Designing a nanobody against Nonlabens thioredoxin

Target, thioredoxin from Nonlabens: MSKFGELINTEKPVLLSFFTEWNEESQSMQDILKNVAATLGDQAKVIKINVDKNVELSNALRIKTLPTFILYKSGEMMWRQSGIQDGNALVTLLQQYS

Starting nanobody binder, numbered sequentially along its chain: QVQLVESGGGLVQAGGSLRLSCAASGFTHPINTVRWYRQAPGKEREWVAAITIGGGSTYYADSVKGRFTISRDNAKNTVYLQMNSLKPEDTAVYYCNVNVQISPFEDEDYWGQGTQVTVSA

Predicted complex (target, then binder):
């Protein structure tokens, strides 16, 4: 958890996106998340977490549906939502916490 | 009481079209997304399409792209799945799924009972 704690313990917002390589619904978000990251640049971090490679973390966060998105700022969870998201909505959300 | 009612299923010949409806009522929390899944006998349930309620963005599984269109009628709280160029392999029970935001940190999924789509050769 110290590695995860370092990841989310920043002043800029961090958006985590939980996925698997075999879940087509979560895979549909890949290009959109690239665009969100590009639009925000240094204002936010967008990080994809492969659930199959991060089982303990995913269980601790109770990831049940894919995709799942969690926004952290300064180590605190600020927002969480399961399912597919609008790219523009994610940009707006991350800008609110920038 | 929360209700999800799918309709529009039936028997159709290959190459034909059907339009499924998912009518949602009784929800007291904002709806985030509406999704369609399908399950054929002996197979796992698979995702078909999704629409976000806020932004109206649409997403499709590769197997249905170009043939199926998901859309919504905001006035009726209804989401549609227009299915064109139907193939026998589209035969399945189609389920509507609605995701709602309970709080900033919690969402829930609701499922309909399903509607049968049968595509004959």
């Amino acid at each position: 958890m110290s590695k995860f704690g370092e990841l989310i313990n920043t002043e800029k917002p961090v958006l985590l996106s939980f996925f698997t390589e075999w879940n087509e619904e979560s895979q549909s978000m890949q290009d959109i998340l690239k665009n969100v990251a590009a639009t925000l640049g240094d204002q936010a971090k967008v990080i994809k977490i492969n659930v199959d490679k991060n089982v303990e973390l995913s269980n601790a966060l109770r990831i049940k549906t894919l995709p799942t998105f969690i926004l952290y700022k300064s180590g605190e969870m600020m927002w969480r939502q399961s399912g597919i998201q609008d790219g523009n909505a994610l940009v707006t959300l991350l800008q609110q916490y920038s | 009481q929360v209700q999800l009612v799918e309709s529009g299923g039936g028997l159709v010949q290959a190459g034909g079209s059907l339009r499924l409806s998912c009518a949602a009522s009784g929800f007291t929390h904002p709806i985030n997304t509406v999704r369609w899944y399908r399950q054929a006998p002996g197979k796992e349930r698979e995702w078909v399409a999704a629409i976000t309620i806020g932004g109206g963005s649409t997403y499709y599984a590769d197997s249905v792209k170009g043939r199926f269109t998901i859309s919504r009628d905001n006035a009726k709280n209804t989401v549609y799945l227009q299915m064109n160029s139907l193939k026998p392999e589209d035969t399945a029970v189609y389920y509507c799924n609605v995701n709602v935001q309970i709080s900033p940190f919690e969402d829930e999924d609701y499922w309909g009972q399903g509607t049968q789509v049968t595509v004959s050769a």

Every structure and binding outcome here is a prediction computed from a modeled interface, not a measurement.

Step 1. How would D109E change the binder's engagement with the target? Prediction: It strengthens engagement greatly. In the binder's CDR3 loop, aspartate only grazes target T65, whereas glutamate rests against it and forms a hydrogen bond. The extra methylene probably gives the same charge a better reach. However, binder Y59 also gains contact with target S28 and binder W47 leaves target I84, so the new bond may not explain the gain. D109E is carried forward.

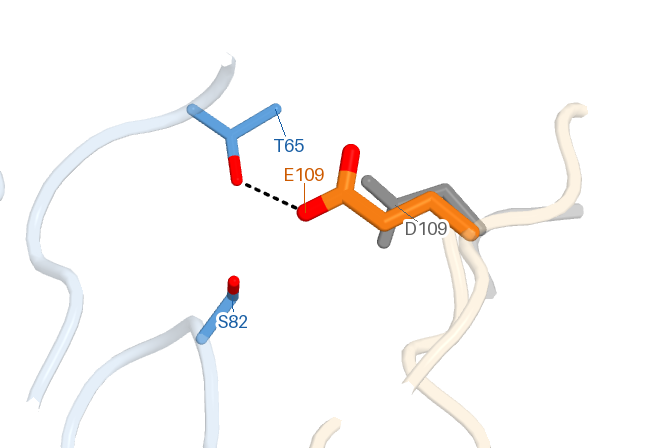
D109E beside target T65 and S82, with the old side chain in gray, the new one in orange and target residues in blue. The close-ups each come from a single predicted structure, whose polar contacts are dashed; the text counts only contacts that most of the models share.

Step 2. Could Y59W cost the binder some of its grip on the target? Prediction: Yes, the grip loosens sharply. This CDR2 tyrosine lies against target S28, M29, I32 and I84 and hydrogen-bonds to the backbone of Q85. Tryptophan gives up the M29 and Q85 contacts, and binder T52 loses touch with target I84 and Q85. The larger ring system may fit poorly enough to unsettle its neighbors. Y59 stays.

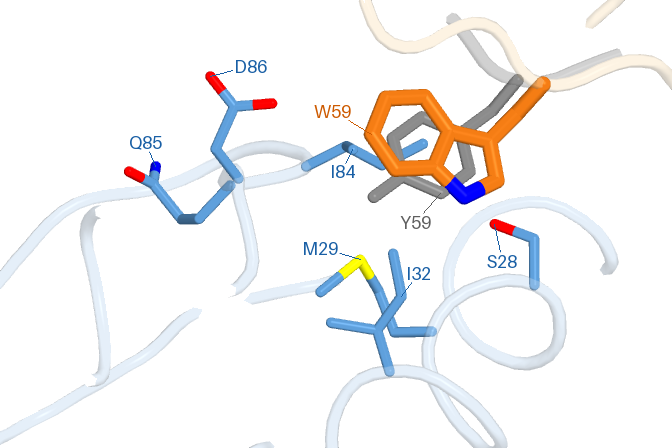
Y59W with target S28, M29, I32, I84, Q85 and D86.

Step 3. Can the P104V/F105L variant out-bind the best design so far? Prediction: No, it roughly ties. In CDR3, valine keeps proline's backbone-to-backbone hydrogen bond with target R80, a bond that needs no particular side chain. Leucine covers target M77, M78 and W79 as phenylalanine does, suggesting that this patch accepts a nonpolar partner without an aromatic ring. Neither mutation is kept.

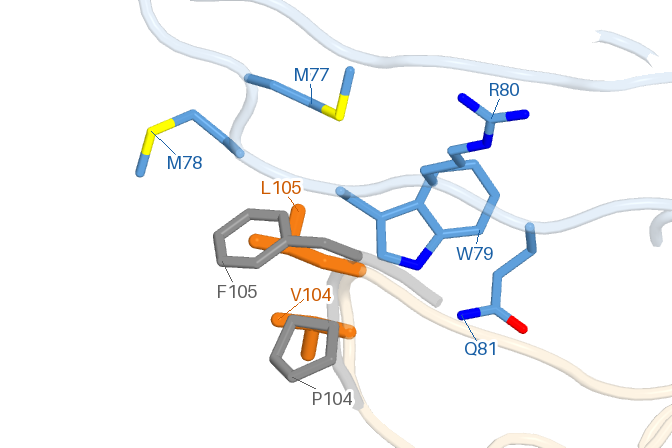
P104V/F105L along the target strand from M77 to Q81.

Step 4. How would E109N change the binder's engagement with the target? Prediction: It leaves engagement about the same. The shorter, neutral asparagine loses glutamate's hydrogen bond and packing with target T65 and only brushes S82. The T65 bond therefore looks dispensable, and the contacts do not explain why asparagine serves where the similarly sized aspartate does poorly. E109 remains.

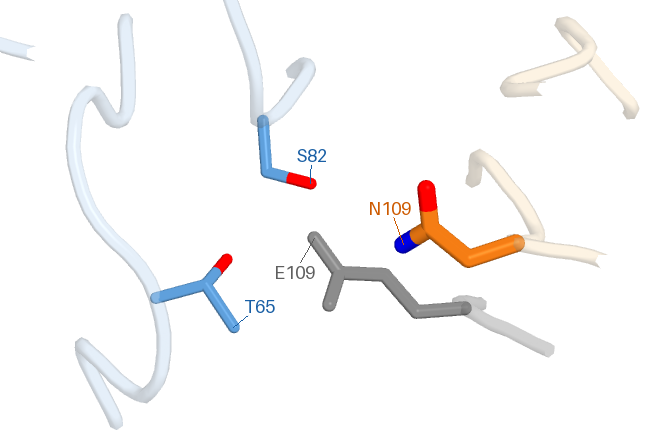
E109N near target T65 and S82.

Step 5. Could T33S cost the binder some of its grip? Prediction: No, the grip tightens. This CDR1 residue touches target I84 with or without threonine's methyl group. Elsewhere, binder S57 settles against target D86, while binder P104 loses its backbone bond to target R80. A smaller side chain may let the loops seat differently, but the contacts offer no clear cause. T33S joins D109E in the best design so far.

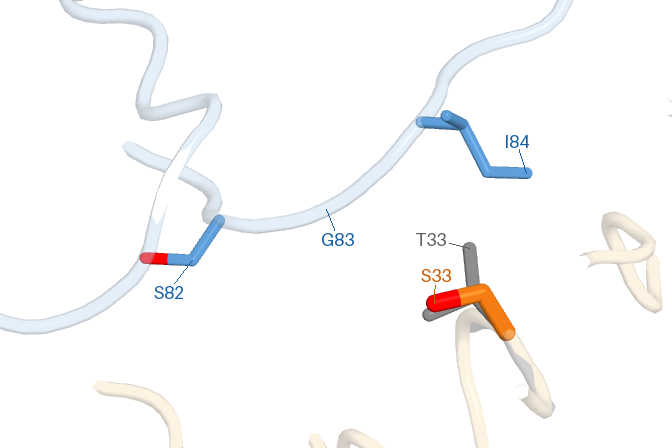
T33S beside target S82, G83 and I84.

Step 6. Can the F105M variant out-bind the best design so far? Prediction: No, the two are about level. Methionine takes over the CDR3 phenylalanine's contacts with target M77, M78 and W79, and binder P104 regains its backbone bond to target R80. As with leucine in step 3, a sizable hydrophobic side chain seems sufficient on this strand. F105 is retained.

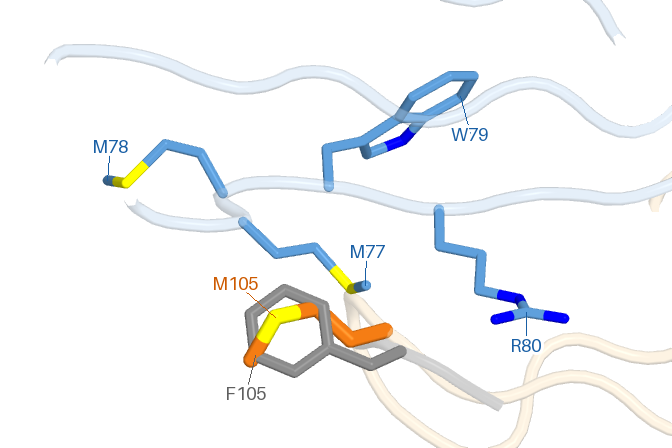
F105M with target M77, M78, W79 and R80.

Step 7. How would N32L/R35G change the binder's engagement with the target? Prediction: It weakens engagement. Both positions belong to CDR1. Leucine touches target Q81 as asparagine does, but glycine has no side chain to replace arginine's salt bridge with E25 on a target helix. Among other shifts, binder Q101 loses its bond to the backbone of target R80. The missing charge pair is a plausible cause, although neither mutation is tested alone. Both are dropped.

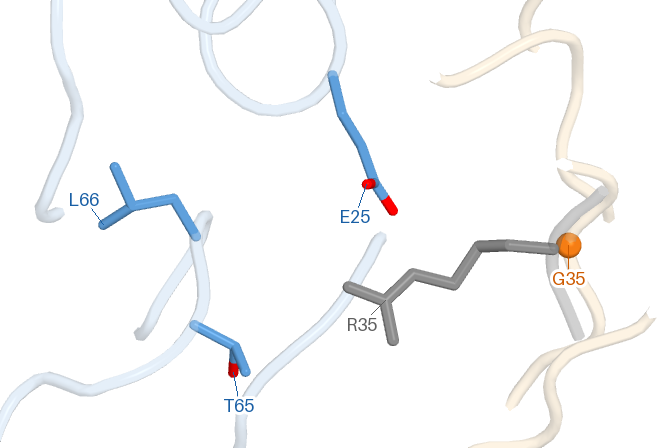
R35G with target E25, T65 and L66.

Step 8. Could T52L cost the binder some of its grip on the target? Prediction: Yes, the grip becomes far looser. From CDR2, threonine fits against target I84, Q85 and D86 and hydrogen-bonds to D86. Leucine still meets Q85 and D86 but loses the bond and the I84 contact, and binder S33 and A50 also come away from target I84. Putting a larger, nonpolar group beside a carboxylate in place of a hydroxyl probably harms both fit and bonding. T52 stays.

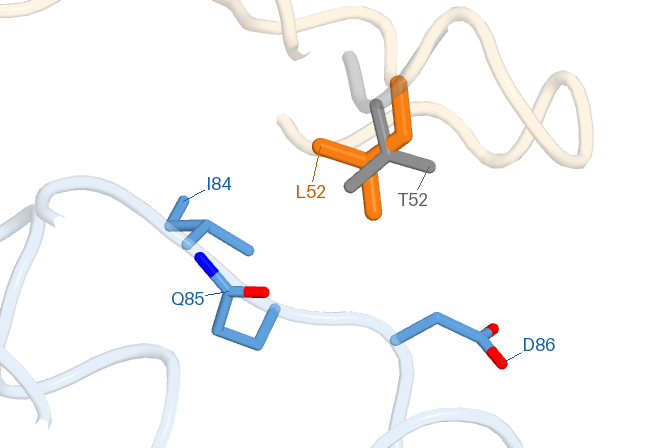
T52L beside target I84, Q85 and D86.

Step 9. Can the A50H variant out-bind the best design so far? Prediction: No, it falls far short. The small CDR2 alanine touches target I84. Histidine keeps that contact, adds G83 and hydrogen-bonds to the I84 backbone. Yet binder S33 and T52 lose their packing against target I84, as does binder R35 against target E25. The ring may act as a wedge, making contacts of its own at the expense of the surrounding fit. A50 is kept.

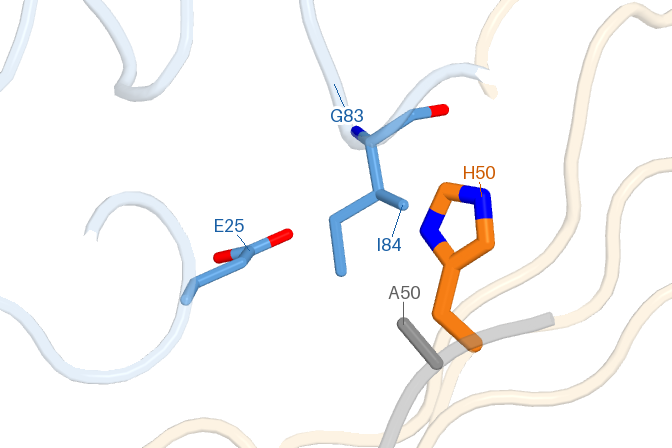
A50H with target E25, G83 and I84.

Step 10. How would I51V/Y59K change the binder's engagement? Prediction: It leaves engagement essentially unchanged. In CDR2, position 51 hardly reaches target I84 with either side chain. Lysine at 59 lacks tyrosine's contacts with target M29 and Q85, but still lies along S28, I32 and I84 and bonds to the S28 backbone. Its flexible carbon chain and polar tip may stand in for tyrosine's ring and hydroxyl. The pair is not adopted.

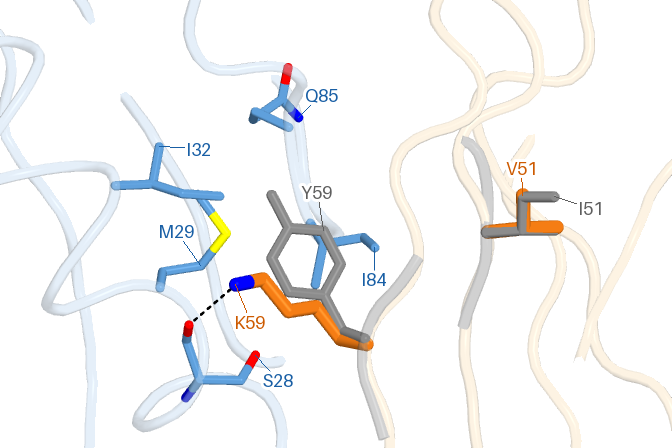
I51V/Y59K with target S28, M29, I32, I84 and Q85.

Step 11. Could Q101W cost the binder some of its grip? Prediction: Yes, the grip loosens. This CDR3 glutamine hydrogen-bonds to target Q81 and the backbone of R80, while tryptophan merely leans on Q81. Binder F105 also loses target M78 and W79 and picks up R62. New hydrogen bonds elsewhere apparently fail to make up for an amide suited to the polar groups of the strand. Q101 remains.

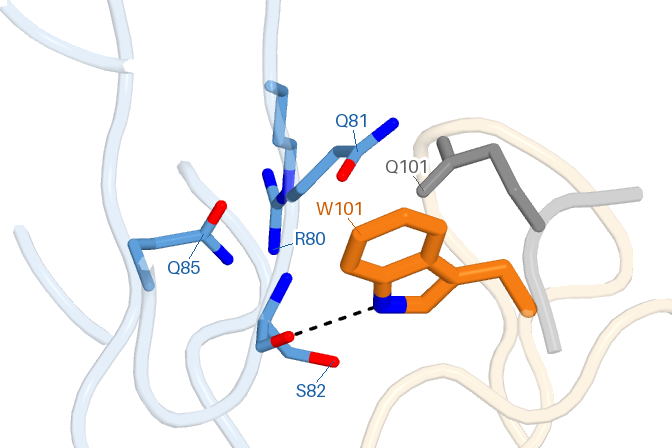
Q101W near target R80, Q81, S82 and Q85.

Step 12. Can the S57K variant out-bind the best design so far? Prediction: No, it trails by a wide margin. The CDR2 serine sits against target D86 and hydrogen-bonds to it through both backbone and side chain. Lysine scarcely contacts D86, despite their opposite charges. This aspartate seems to favor a short, well-placed donor, and lysine's amine may lie too far out to serve. S57 is retained.

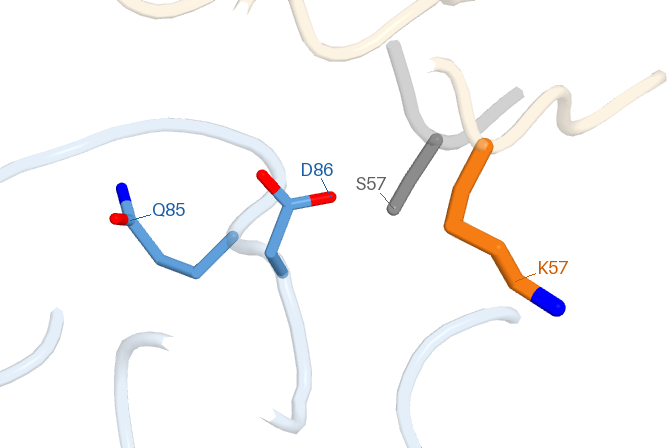
S57K beside target Q85 and D86.

Step 13. How would G56R change the binder's engagement with the target? Prediction: It weakens engagement. Both glycine and arginine make only marginal contact with target D86, and nothing changes elsewhere, so the contacts do not explain the loss. One possibility is that this part of CDR2 needs a backbone shape that glycine adopts more easily. G56 stays.

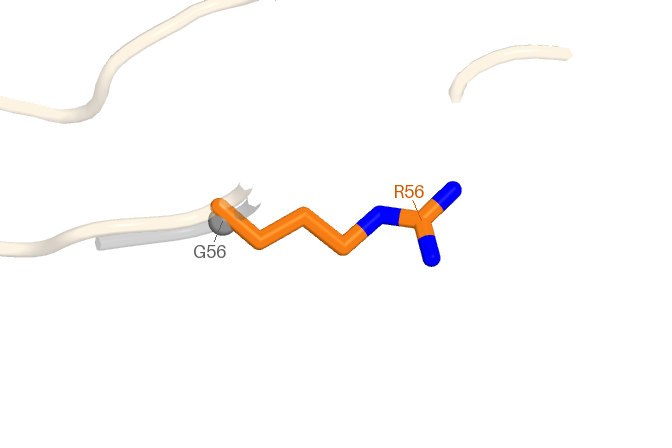
G56R, with no target residue close enough to be drawn.

Step 14. Could Y59T/N99L cost the binder some of its grip on the target? Prediction: No, the grip grows firmer. In CDR2, threonine gives up target M29, I32 and Q85 but stays against S28 and I84 and forms a hydrogen bond to S28. In CDR3, leucine keeps asparagine's contact with target S82 and extends to T65. A compact hydroxyl at the helix and added nonpolar packing at T65 could each help, but their effects cannot be separated. Both mutations are carried forward with T33S and D109E.

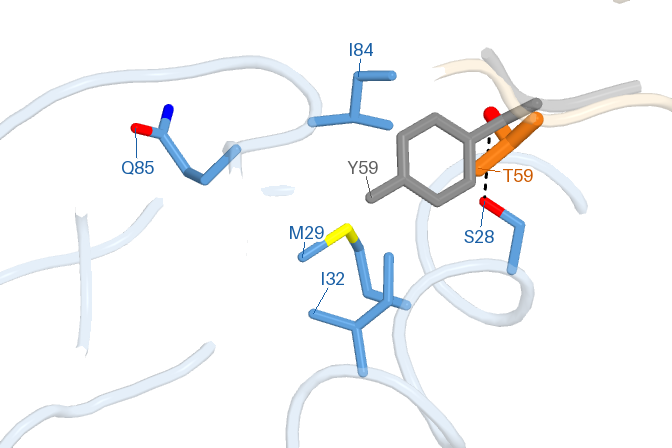
Y59T with target S28, M29, I32, I84 and Q85.

Step 15. Can the I51W/L99W variant out-bind the best design so far? Prediction: No, it does far worse. Beforehand, I51 in CDR2 only skims target I84, while L99 in CDR3 fits against target T65 and S82. The variant cannot be placed reliably on the target, so its contacts are unknown. Tryptophan's bulk might crowd the interface at 99 or disturb the binder's own packing at 51. Neither mutation is kept.

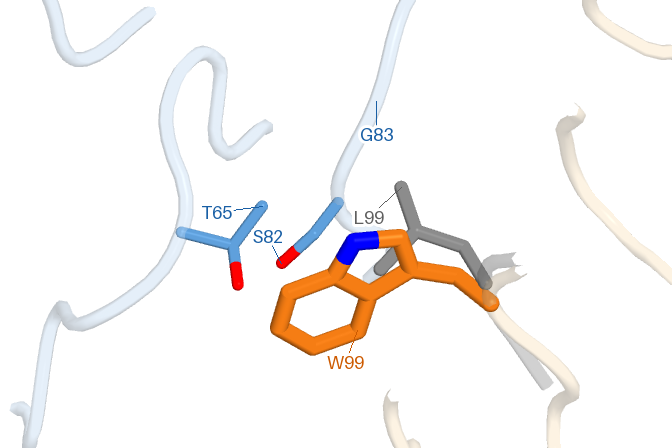
L99W laid onto the earlier design's pose, with target T65, S82 and G83.

Step 16. How would S57Y/P104I change the binder's engagement? Prediction: It weakens engagement. Tyrosine in CDR2 reaches target I32 and I84 and keeps the backbone bond to D86, but serine's side-chain bond disappears. Isoleucine in CDR3 adds contact with target M77 and a backbone bond to R80. Meanwhile, binder Y37 and Q101 lose their bonds to target E25 and R80, respectively. Losing the serine hydroxyl would fit step 12 as a cause, though either mutation could contribute. Both are dropped.

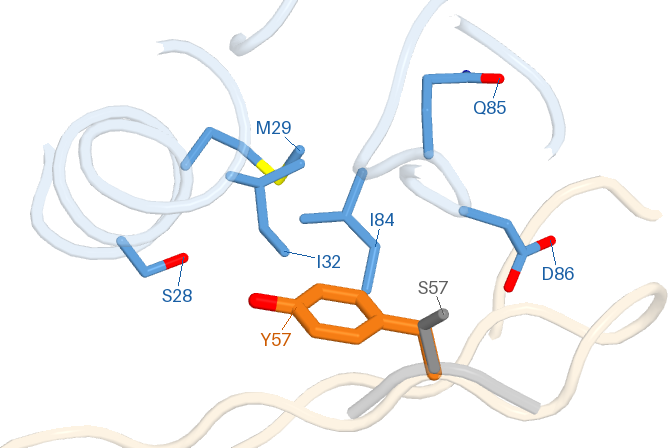
S57Y with target S28, M29, I32, I84, Q85 and D86.

Step 17. Could R35V/L99F cost the binder some of its grip? Prediction: Yes, a great deal of it. No dependable model of the complex emerges, so any explanation rests on the earlier contacts. Valine in CDR1 cannot reproduce arginine's salt bridge to target E25, and phenylalanine in CDR3 brings a rigid ring to the place where leucine meets target T65 and S82. Either change might be responsible, and neither is adopted.

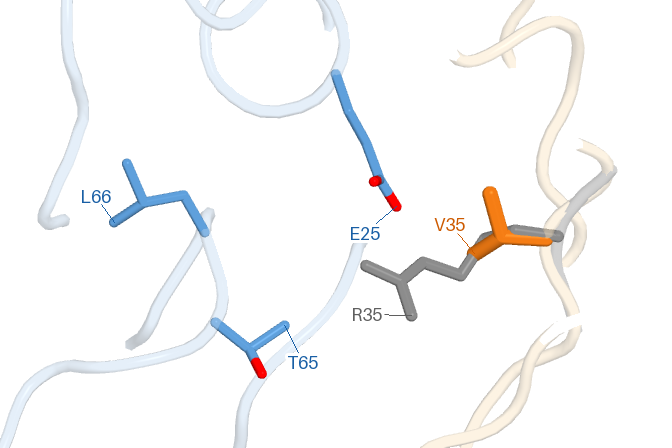
R35V laid onto the earlier design's pose, with target E25, T65 and L66.

Step 18. Can the R35Q/E109D variant out-bind the best design so far? Prediction: No, it falls far behind. Its position on the target is too uncertain for contacts to be assigned. Glutamine in CDR1 is polar but lacks the charge that pairs with target E25. In CDR3, aspartate shortens the side chain that reaches target T65, undoing step 1. Both changes plausibly hurt, and R35 and E109 remain.

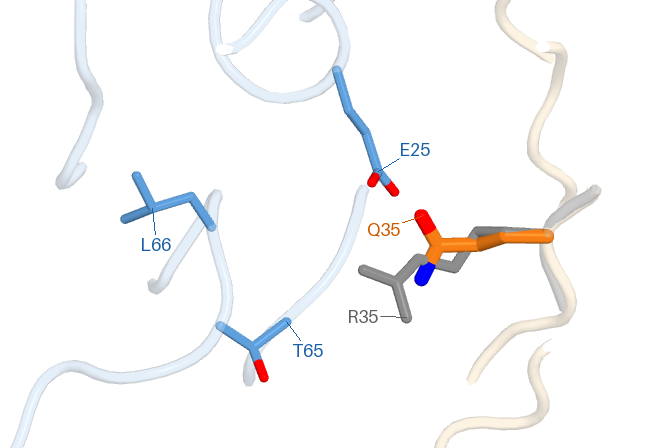
R35Q laid onto the earlier design's pose, with target E25, T65 and L66.

Step 19. How would T52I change the binder's engagement with the target? Prediction: It weakens engagement. Isoleucine branches near the backbone as threonine does, and preserves the CDR2 packing against target I84, Q85 and D86. However, the side-chain hydrogen bond to D86 is gone, and binder G55 and S57 lose their backbone bonds to that same target residue. Together with step 8, this suggests that threonine's shape helps it fit while its hydroxyl helps secure the aspartate. T52 is kept.

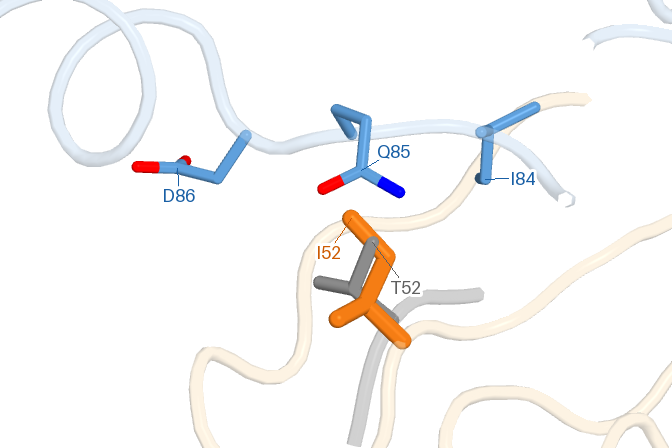
T52I beside target I84, Q85 and D86.

The best design overall comes from step 14, carries T33S/Y59T/N99L/D109E and is predicted to bind far better than the starting nanobody, with a confidently modeled interface.

Final sequence: QVQLVESGGGLVQAGGSLRLSCAASGFTHPINSVRWYRQAPGKEREWVAAITIGGGSTTYADSVKGRFTISRDNAKNTVYLQMNSLKPEDTAVYYCNVLVQISPFEDEEYWGQGTQVTVSA

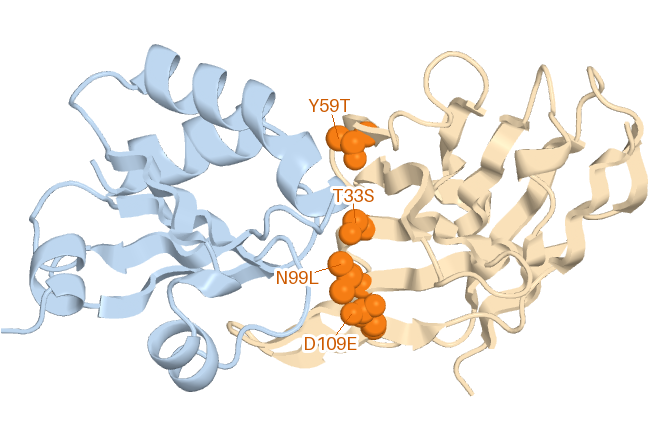
The whole final complex, with the target in pale blue, the binder in pale orange and the side chains of T33S/Y59T/N99L/D109E as orange spheres.

Against this target, the predictions favor small binder residues around the target loop from I84 to D86. Binder A50 rests on target I84, while the hydroxyls of binder T52 and S57 and the backbone of G55 and S57 hydrogen-bond to target D86. Nearby on the binder, serine is preferred to threonine at 33, and glycine to arginine at 56. At the target helix, the favored binder pairs a positive R35 and the hydroxyl of Y37 with target E25, and places T59 against target S28. Tyrosine and lysine also appear workable at 59.

Along the target strand, the predictions favor a hydrophobic side chain at binder 105, where phenylalanine, methionine and leucine all appear to serve, and a hydrogen-bonding Q101. Binder D107 bonds to target S82, though no step tests its importance. Beside target T65, the favored design has L99, whose benefit cannot be separated from that of T59, and E109, where asparagine does about as well.

The predictions argue against bulky replacements at binder 50, 52, 56 and 57, tryptophan at 59 or 101, and aspartate at 109. Removing R35 or putting an aromatic ring at 99 also looks risky, although both warnings come only from paired mutations. Added contacts are not expected to improve binding when they disrupt the close fit around target I84 and D86.